Nanobody design against a bacterial RNA-binding protein

The target is an RNA-binding protein from bacteria, possibly a single domain of it: MNANFLEGTFQLRSDYIPLCDLLKICDIAETGGEAGLLIIDGEVMVDGEVELRKRAKIRAGQVVSGDGFRIHIAPAP

The starting binder is a nanobody, numbered sequentially rather than by an antibody scheme: EVQLVESGGGVVQPGGSLRLSCAASGFTFSSYGMSWVRQAPGKGPEWVSYIYAAGTVARYADSVKGRFTISRDNSKNTLYLQMNSLRPEDTALYYCAKPKYGPYSTELDLSSQGTLVTVSS

Predicted structure:
Amino acid sequence: MNANFLEGTFQLRSDYIPLCDLLKICDIAETGGEAGLLIIDGEVMVDGEVELRKRAKIRAGQVVSGDGFRIHIAPAP
Amino acid sequence: EVQLVESGGGVVQPGGSLRLSCAASGFTFSSYGMSWVRQAPGKGPEWVSYIYAAGTVARYADSVKGRFTISRDNSKNTLYLQMNSLRPEDTALYYCAKPKYGPYSTELDLSSQGTLVTVSS
Repeated sequence: MNANFLEGTFQLRSDYIPLCDLLKICDIAETGGEAGLLIIDGEVMVDGEVELRKRAKIRAGQVVSGDGFRIHIAPAP
Repeated sequence: EVQLVESGGGVVQPGGSLRLSCAASGFTFSSYGMSWVRQAPGKGPEWVSYIYAAGTVARYADSVKGRFTISRDNSKNTLYLQMNSLRPEDTALYYCAKPKYGPYSTELDLSSQGTLVTVSS
């Protein structure tokens, strides 16, 4: 069944992940270029606020969301 | 009132082209991603394409990639589908939609009534 809405948890491997990398690893964007376009176009929110920086550092406790997804960020083990 | 009104359907021969339009009113069109969905006779709905609110990123079903192009003009509150290299299996009722749950959603907040596209000799 195709996923209609992605909600899940991404567990960090270190203190943070750049936003564009998060979108790629979670399969929200197919390429780095696409991830960048989604971010610059204002399609991605961090903690409910639009984030326009492709390389924004995403840390534990934050929520990254947009049309069709909501990703909760868990700390590294 | 909230409306989606599509146009541009018709009968074409295989290999032909059609351009569908969908005029939106009653909601903030530029804030939402939009989809085209089709339903062939005797079959369930099939997602065709989606375009994000800003209009720069789009998604396509494998069956139409390279032949169909979705676009939007937010200044005119209008969604488009350019259909090239049409095949008999593209015959369906096509409707535009505001999906409920994201790019691939088959659940819809809104849909138009649909315009028939028939591809036959």

All structures and binding effects described here come from computational prediction, with no laboratory measurement behind them.

The first candidate has asparagine in place of Pro103, a residue in the binder's CDR3 loop that grazes target Asp67 and Gly68. The computed result is weaker binding, so the starting design remains the current lead. The complex can no longer be modelled reliably, which suggests that the rigid proline ring helps shape the loop despite its slight contact.

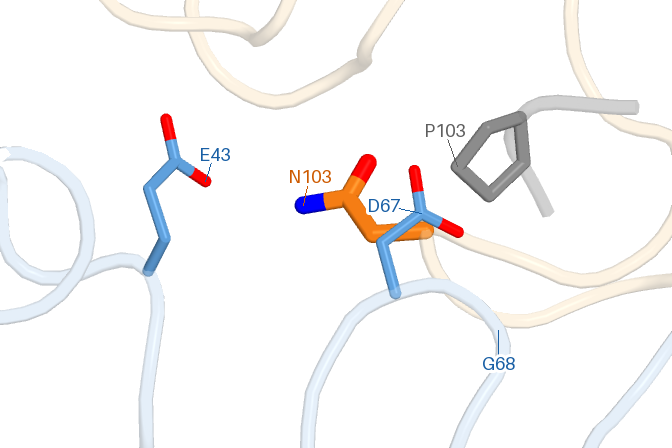
Asparagine (orange) in place of Pro103 (gray), overlaid on the earlier pose, with target Glu43, Asp67 and Gly68 (blue). In every panel, a dashed line is a polar contact in that particular model; only those that persist from model to model count as bonds in the text.

The next candidate puts glutamate in place of Pro103, again beside target Asp67 and Gly68. It is predicted to bind more loosely and is dropped. Here too the binding arrangement is uncertain. A negative charge near target Asp67 may be unwelcome, but neutral asparagine also loses, so removing the proline is the likelier shared cause.

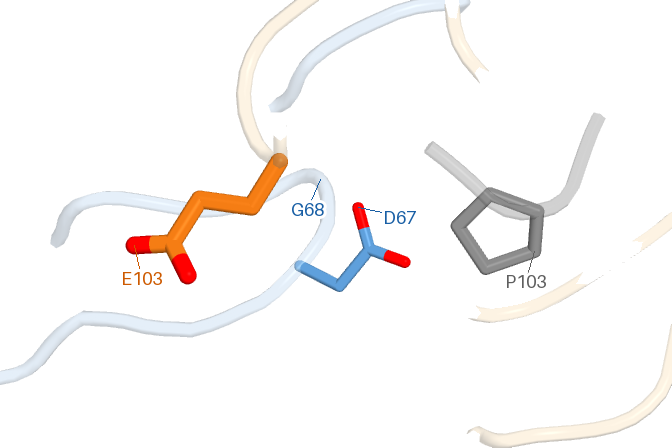
Glutamate in place of Pro103, overlaid on the earlier pose, with target Asp67 and Gly68.

In CDR2, glycine goes in place of Ala54, which rests against target Asp41 and hydrogen-bonds through its backbone to target Glu43. The prediction rates this replacement inconsequential, and alanine stays. Glycine gives up the Asp41 contact but keeps the backbone bond, so the methyl group seems to contribute little.

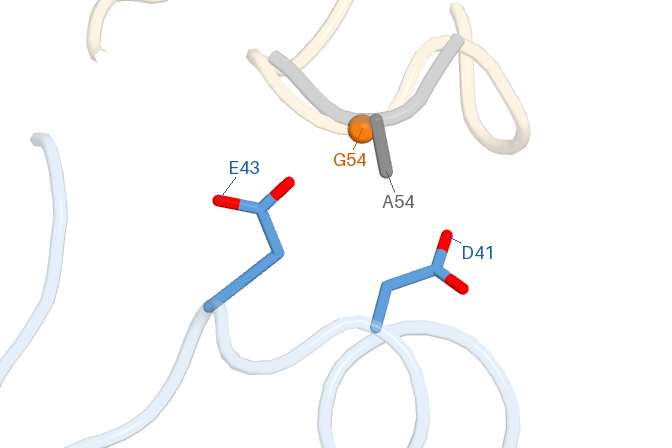
Glycine in place of Ala54, with target Asp41 and Glu43.

Next door, lysine goes in place of Ala53, whose backbone hydrogen-bonds to target Glu43. For this candidate the predicted affinity improves, and it becomes the current lead. Lys53 keeps that bond, lies along Glu43 and hydrogen-bonds to the backbone of target Gly42, although binder Ala54 loses its own bond to Glu43. A long, positively charged side chain probably suits this acidic stretch of the target.

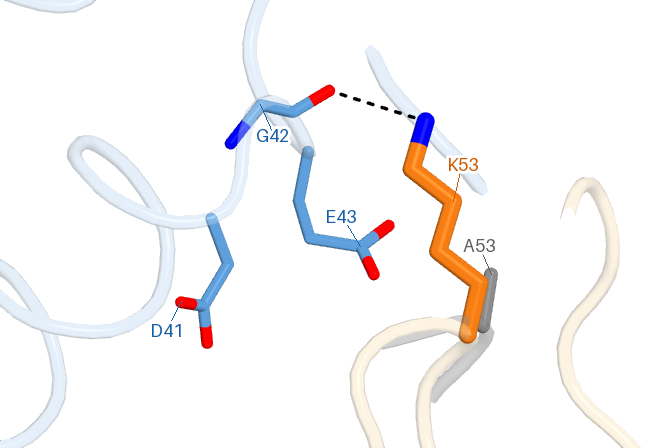
Lysine in place of Ala53, with target Asp41, Gly42 and Glu43.

Further along CDR2, arginine goes in place of Thr56, which hydrogen-bonds to Asp41 on a target helix. Against the target, this candidate is modelled to perform better than the current lead, and Arg56 is carried forward. The hydrogen bond becomes a salt bridge. Arginine likely gains by adding charge attraction where threonine offers only a neutral hydroxyl.

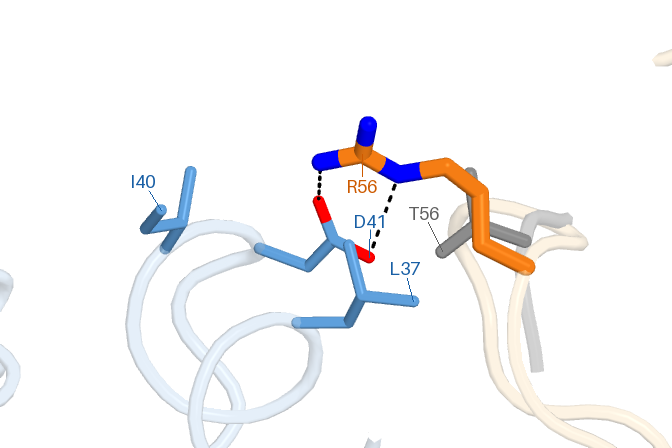
Arginine in place of Thr56, with target Leu37, Ile40 and Asp41.

In CDR1, lysine goes in place of Ser31, which has no lasting contact with the target. With this replacement, the binder is expected to track the current lead closely, and serine stays. Lysine makes no stable contact either, though binder Tyr104 settles against target Ala3. Added positive charge seems to do little without a partner in reach.

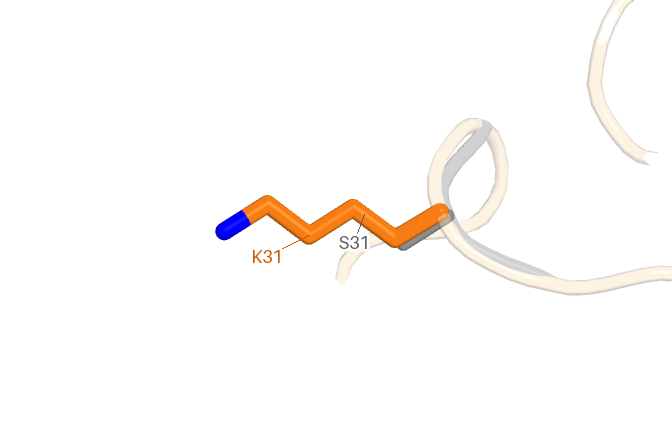
Lysine in place of Ser31, with no target residue near enough to show.

Back in CDR3, leucine goes in place of Thr106, which hydrogen-bonds to target Asn4. Tighter binding is computed, and this candidate becomes the current lead. Leucine loses the hydrogen bond and only brushes Asn4, so the contacts do not explain the gain.

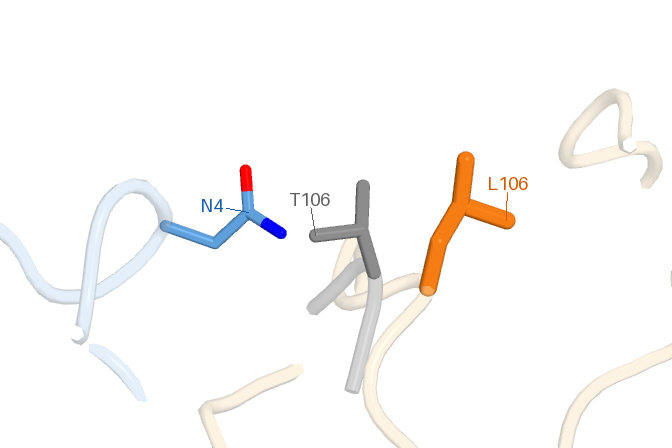
Leucine in place of Thr106, with target Asn4.

The next candidate combines serine in place of Lys53 with isoleucine in place of Val57. The lysine engages target Gly42 and Glu43, while the valine sits against Glu34, Leu37 and Leu38 on the target helix. This binder is predicted to hold the target far more loosely, and neither replacement is kept. Ser53 hydrogen-bonds to Glu43 but no longer reaches Gly42, Ile57 keeps the valine's partners, and binder Tyr101 meets target Phe5. Losing the lysine's reach and charge may be responsible, as may crowding by isoleucine, but the effects cannot be separated.

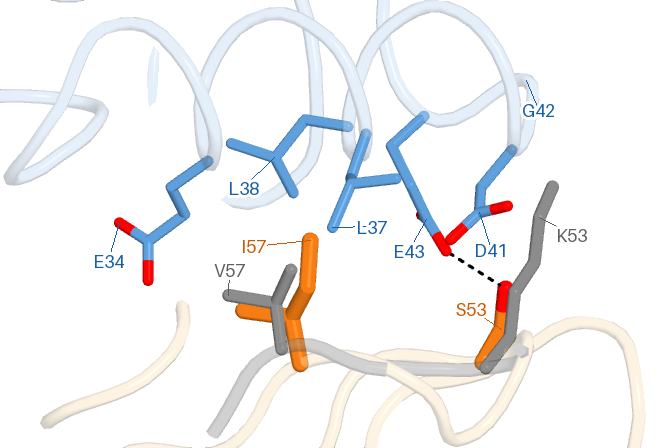
Serine in place of Lys53 and isoleucine in place of Val57, with target Glu34, Leu37, Leu38, Asp41, Gly42 and Glu43.

Alanine then goes in place of Ser105, a CDR3 residue in light contact with target Asn4. The predicted effect is negligible, and serine stays. Alanine touches Asn4 just as lightly, suggesting that the hydroxyl does little for the interface.

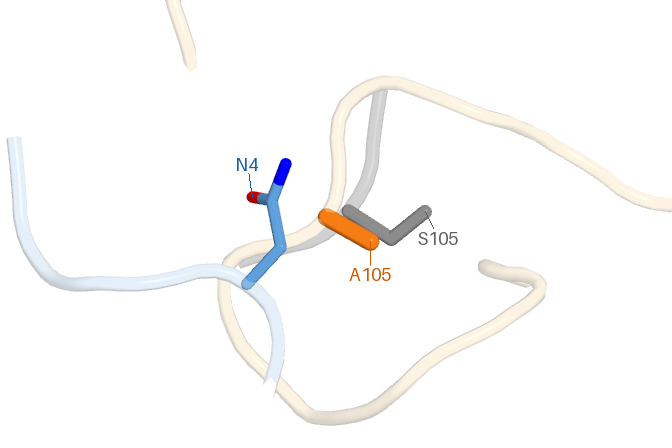
Alanine in place of Ser105, with target Asn4.

Another CDR3 candidate pairs alanine in place of Gly102 with valine in place of Leu108. The glycine skims target Asp67 and Gly68, and the leucine has no persistent target contact. Predicted affinity improves, and both replacements join the current lead. Ala102 presses against Asp67 and hydrogen-bonds to it through the backbone, while Val108 stays out of the interface. Elsewhere, binder Arg59 gains a salt bridge to target Glu30, binder Tyr101 settles on target Phe5 and Gly68, and binder Tyr104 loses a backbone hydrogen bond to target Asn4. Alanine is less flexible than glycine and may steady the loop, but neither replacement is tested alone, so the credit belongs to the pair.

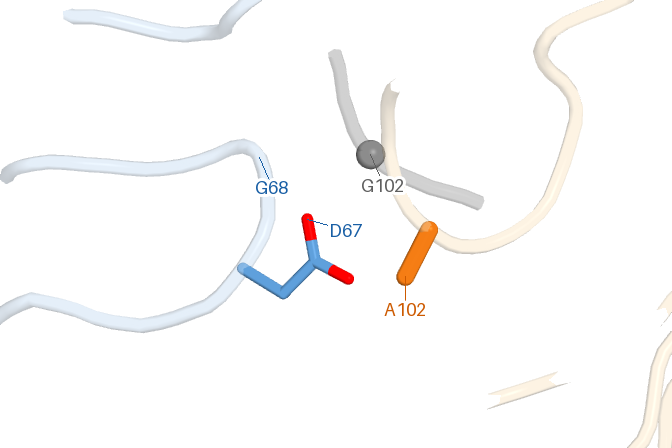
Alanine in place of Gly102, with target Asp67 and Gly68.

Asparagine next goes in place of Ala102, the residue now seated against target Asp67. This candidate is modelled to perform far worse than the current lead, so alanine stays. Asn102 leaves Asp67 and hydrogen-bonds to the backbone of target Ala3. Binder Pro103 moves against Asp67, but binder Arg59 loses target Glu30 and binder Tyr101 loses target Phe5. The larger, polar side chain probably changes how the loop sits, at a cost its new bond does not repay.

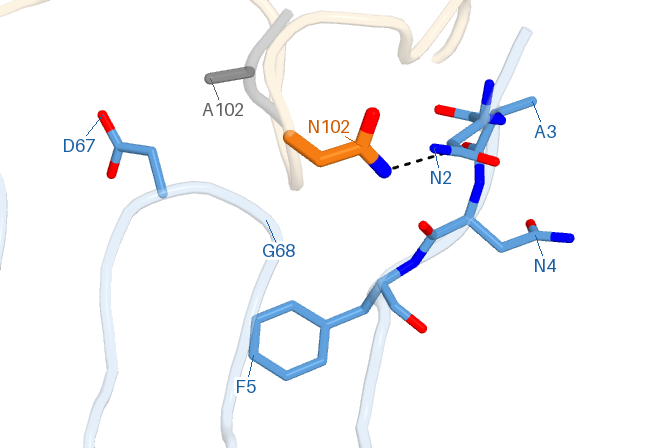
Asparagine in place of Ala102, with target Asn2, Ala3, Asn4, Phe5, Asp67 and Gly68.

Alanine in place of Lys53 and threonine in place of Arg56 together restore the starting CDR2. The lysine contacts target Gly42 and Glu43, and the arginine pairs with target Asp41. With both reversions, the binder is expected to fall far short of the current lead, and they are discarded. Ala53 hardly reaches Glu43, and Thr56 makes a hydrogen bond where there was a salt bridge. This agrees with the earlier single replacements and suggests that the acidic patch favors long, positive side chains.

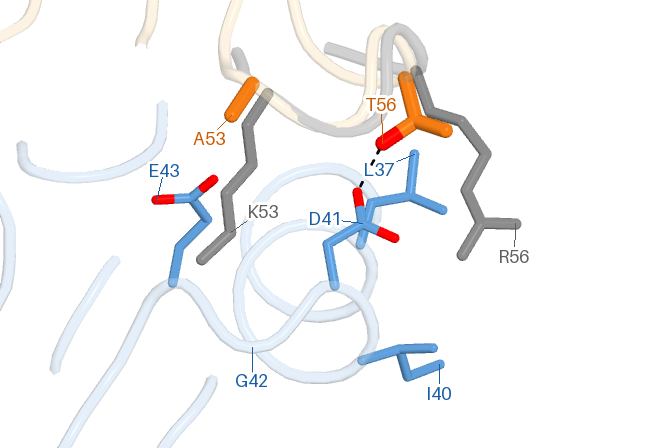
Alanine in place of Lys53 and threonine in place of Arg56, with target Leu37, Ile40, Asp41, Gly42 and Glu43.

On the strand leading out of CDR2, proline goes in place of Arg59, which forms salt bridges with target Glu30 and Glu34 and hydrogen-bonds to the backbone of target Ile28. Much weaker binding is computed, and arginine stays. No dependable model of the complex emerges. Proline cannot supply those polar contacts and may also distort the strand.

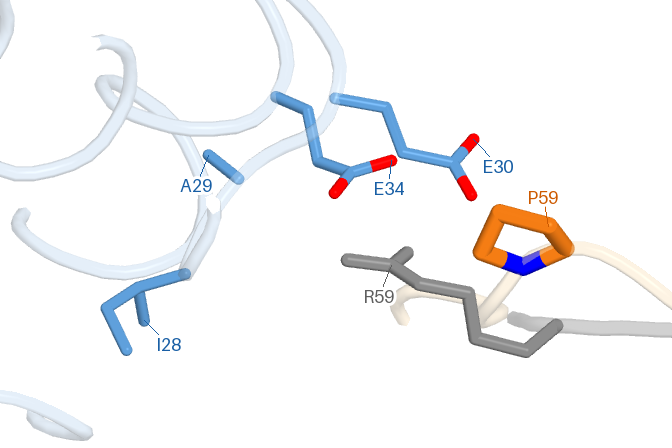
Proline in place of Arg59, overlaid on the earlier pose, with target Ile28, Ala29, Glu30 and Glu34.

The next candidate has asparagine in place of Tyr52 and valine in place of Leu106. The CDR2 tyrosine lies against target Leu38 and Glu43, while the leucine now grazes target Met1 and Asn2. This binder is predicted to bind far more loosely, and both replacements are dropped. Its placement is too uncertain for contacts to be assigned. Losing the broad aromatic surface is a plausible cause, though the valine may contribute.

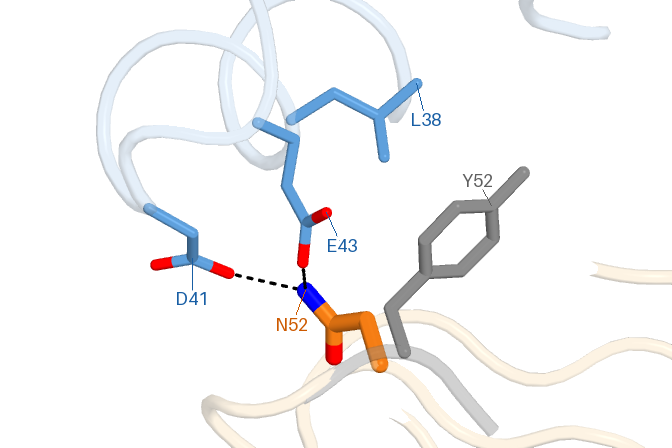
Asparagine in place of Tyr52, with target Leu38, Asp41 and Glu43.

In CDR3, tryptophan goes in place of Tyr104, which rests on target Ala3. The prediction rates this replacement detrimental, and tyrosine stays. The binder shifts, and Trp104 lies against target Asn4. Binder Arg56 picks up target Leu37, and binder Tyr101 forms a backbone hydrogen bond with target Gly68 but leaves target Phe5. Binder Arg59 also loses target Glu30. The larger ring seems to fit only by disturbing contacts elsewhere.

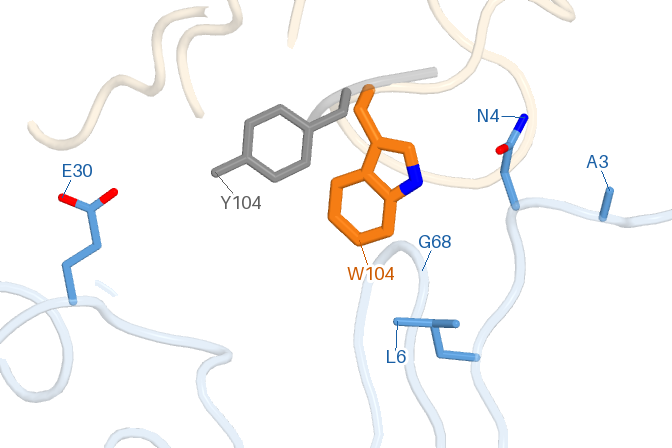
Tryptophan in place of Tyr104, with target Ala3, Asn4, Leu6, Glu30 and Gly68.

Valine in place of Tyr104 puts a smaller side chain at the same contact with target Ala3. Predicted affinity declines sharply, and the current lead is unchanged. Val104 only brushes target Asn2 and Asn4, probably because it is too short to fill the space. Together with the tryptophan result, this suggests a preference for an aromatic ring of about tyrosine's size.

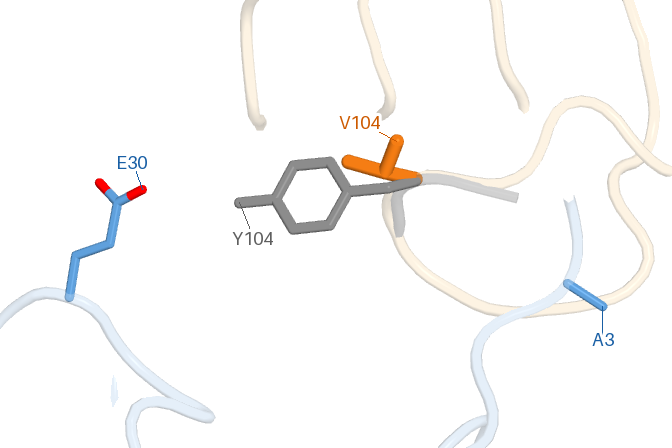
Valine in place of Tyr104, with target Ala3 and Glu30.

In CDR2, glutamine goes in place of Lys53, which lies along target Glu43 and bonds to the backbone of target Gly42. This candidate is modelled to perform far worse than the current lead, and lysine stays. Gln53 keeps the Glu43 contacts but loses Gly42. Binder Tyr50 and Ala54 regain hydrogen bonds to target Asp67 and Glu43, respectively, while binder Tyr101 leaves target Gly68 and binder Ala102 loses its bond to Asp67. Since glutamine is fairly long but neutral, the lysine's charged tip is probably what matters.

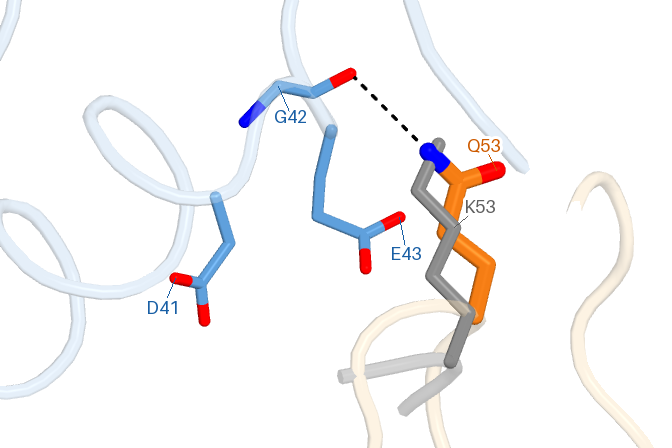
Glutamine in place of Lys53, with target Asp41, Gly42 and Glu43.

The best design overall differs from the start by Lys53, Arg56, Ala102, Leu106 and Val108. It is predicted to bind far better than the starting nanobody, and its interface is modelled with confidence.

Its sequence is: EVQLVESGGGVVQPGGSLRLSCAASGFTFSSYGMSWVRQAPGKGPEWVSYIYKAGRVARYADSVKGRFTISRDNSKNTLYLQMNSLRPEDTALYYCAKPKYAPYSLEVDLSSQGTLVTVSS

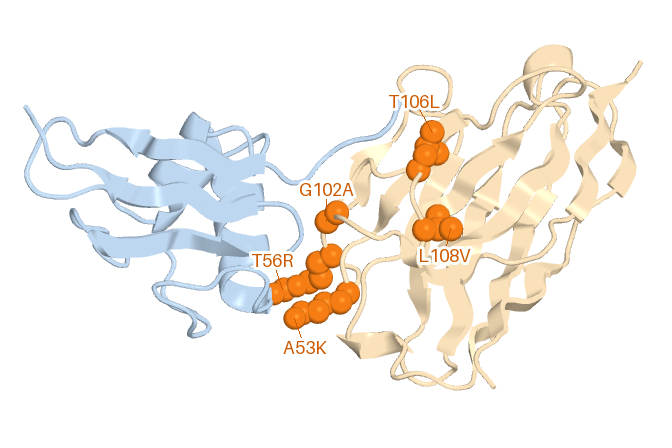
The final complex, with the target in pale blue, the binder in pale orange and the side chains that differ from the start as orange spheres.

The predictions favor a binder that brings long, positive side chains to this target's acidic residues: lysine at 53 for target Gly42 and Glu43, arginine at 56 for target Asp41, and arginine at 59 for target Glu30 and Glu34. Between these, binder Tyr52 and Val57 cover the helix surface around target Leu38, although neither is varied alone. In CDR3, the favored design has Tyr101 against target Phe5 and Gly68, a small alanine at 102 against target Asp67, proline at 103, and tyrosine at 104 against target Ala3. Leucine is preferred over threonine at 106 for reasons the contacts do not show, and the replacements tried at binder positions 31, 54 and 105 make little difference.

The predictions argue against neutral residues at binder positions 53 and 56, proline at 59, asparagine at 102, giving up the proline at 103, and a bulkier ring or a much smaller side chain at 104.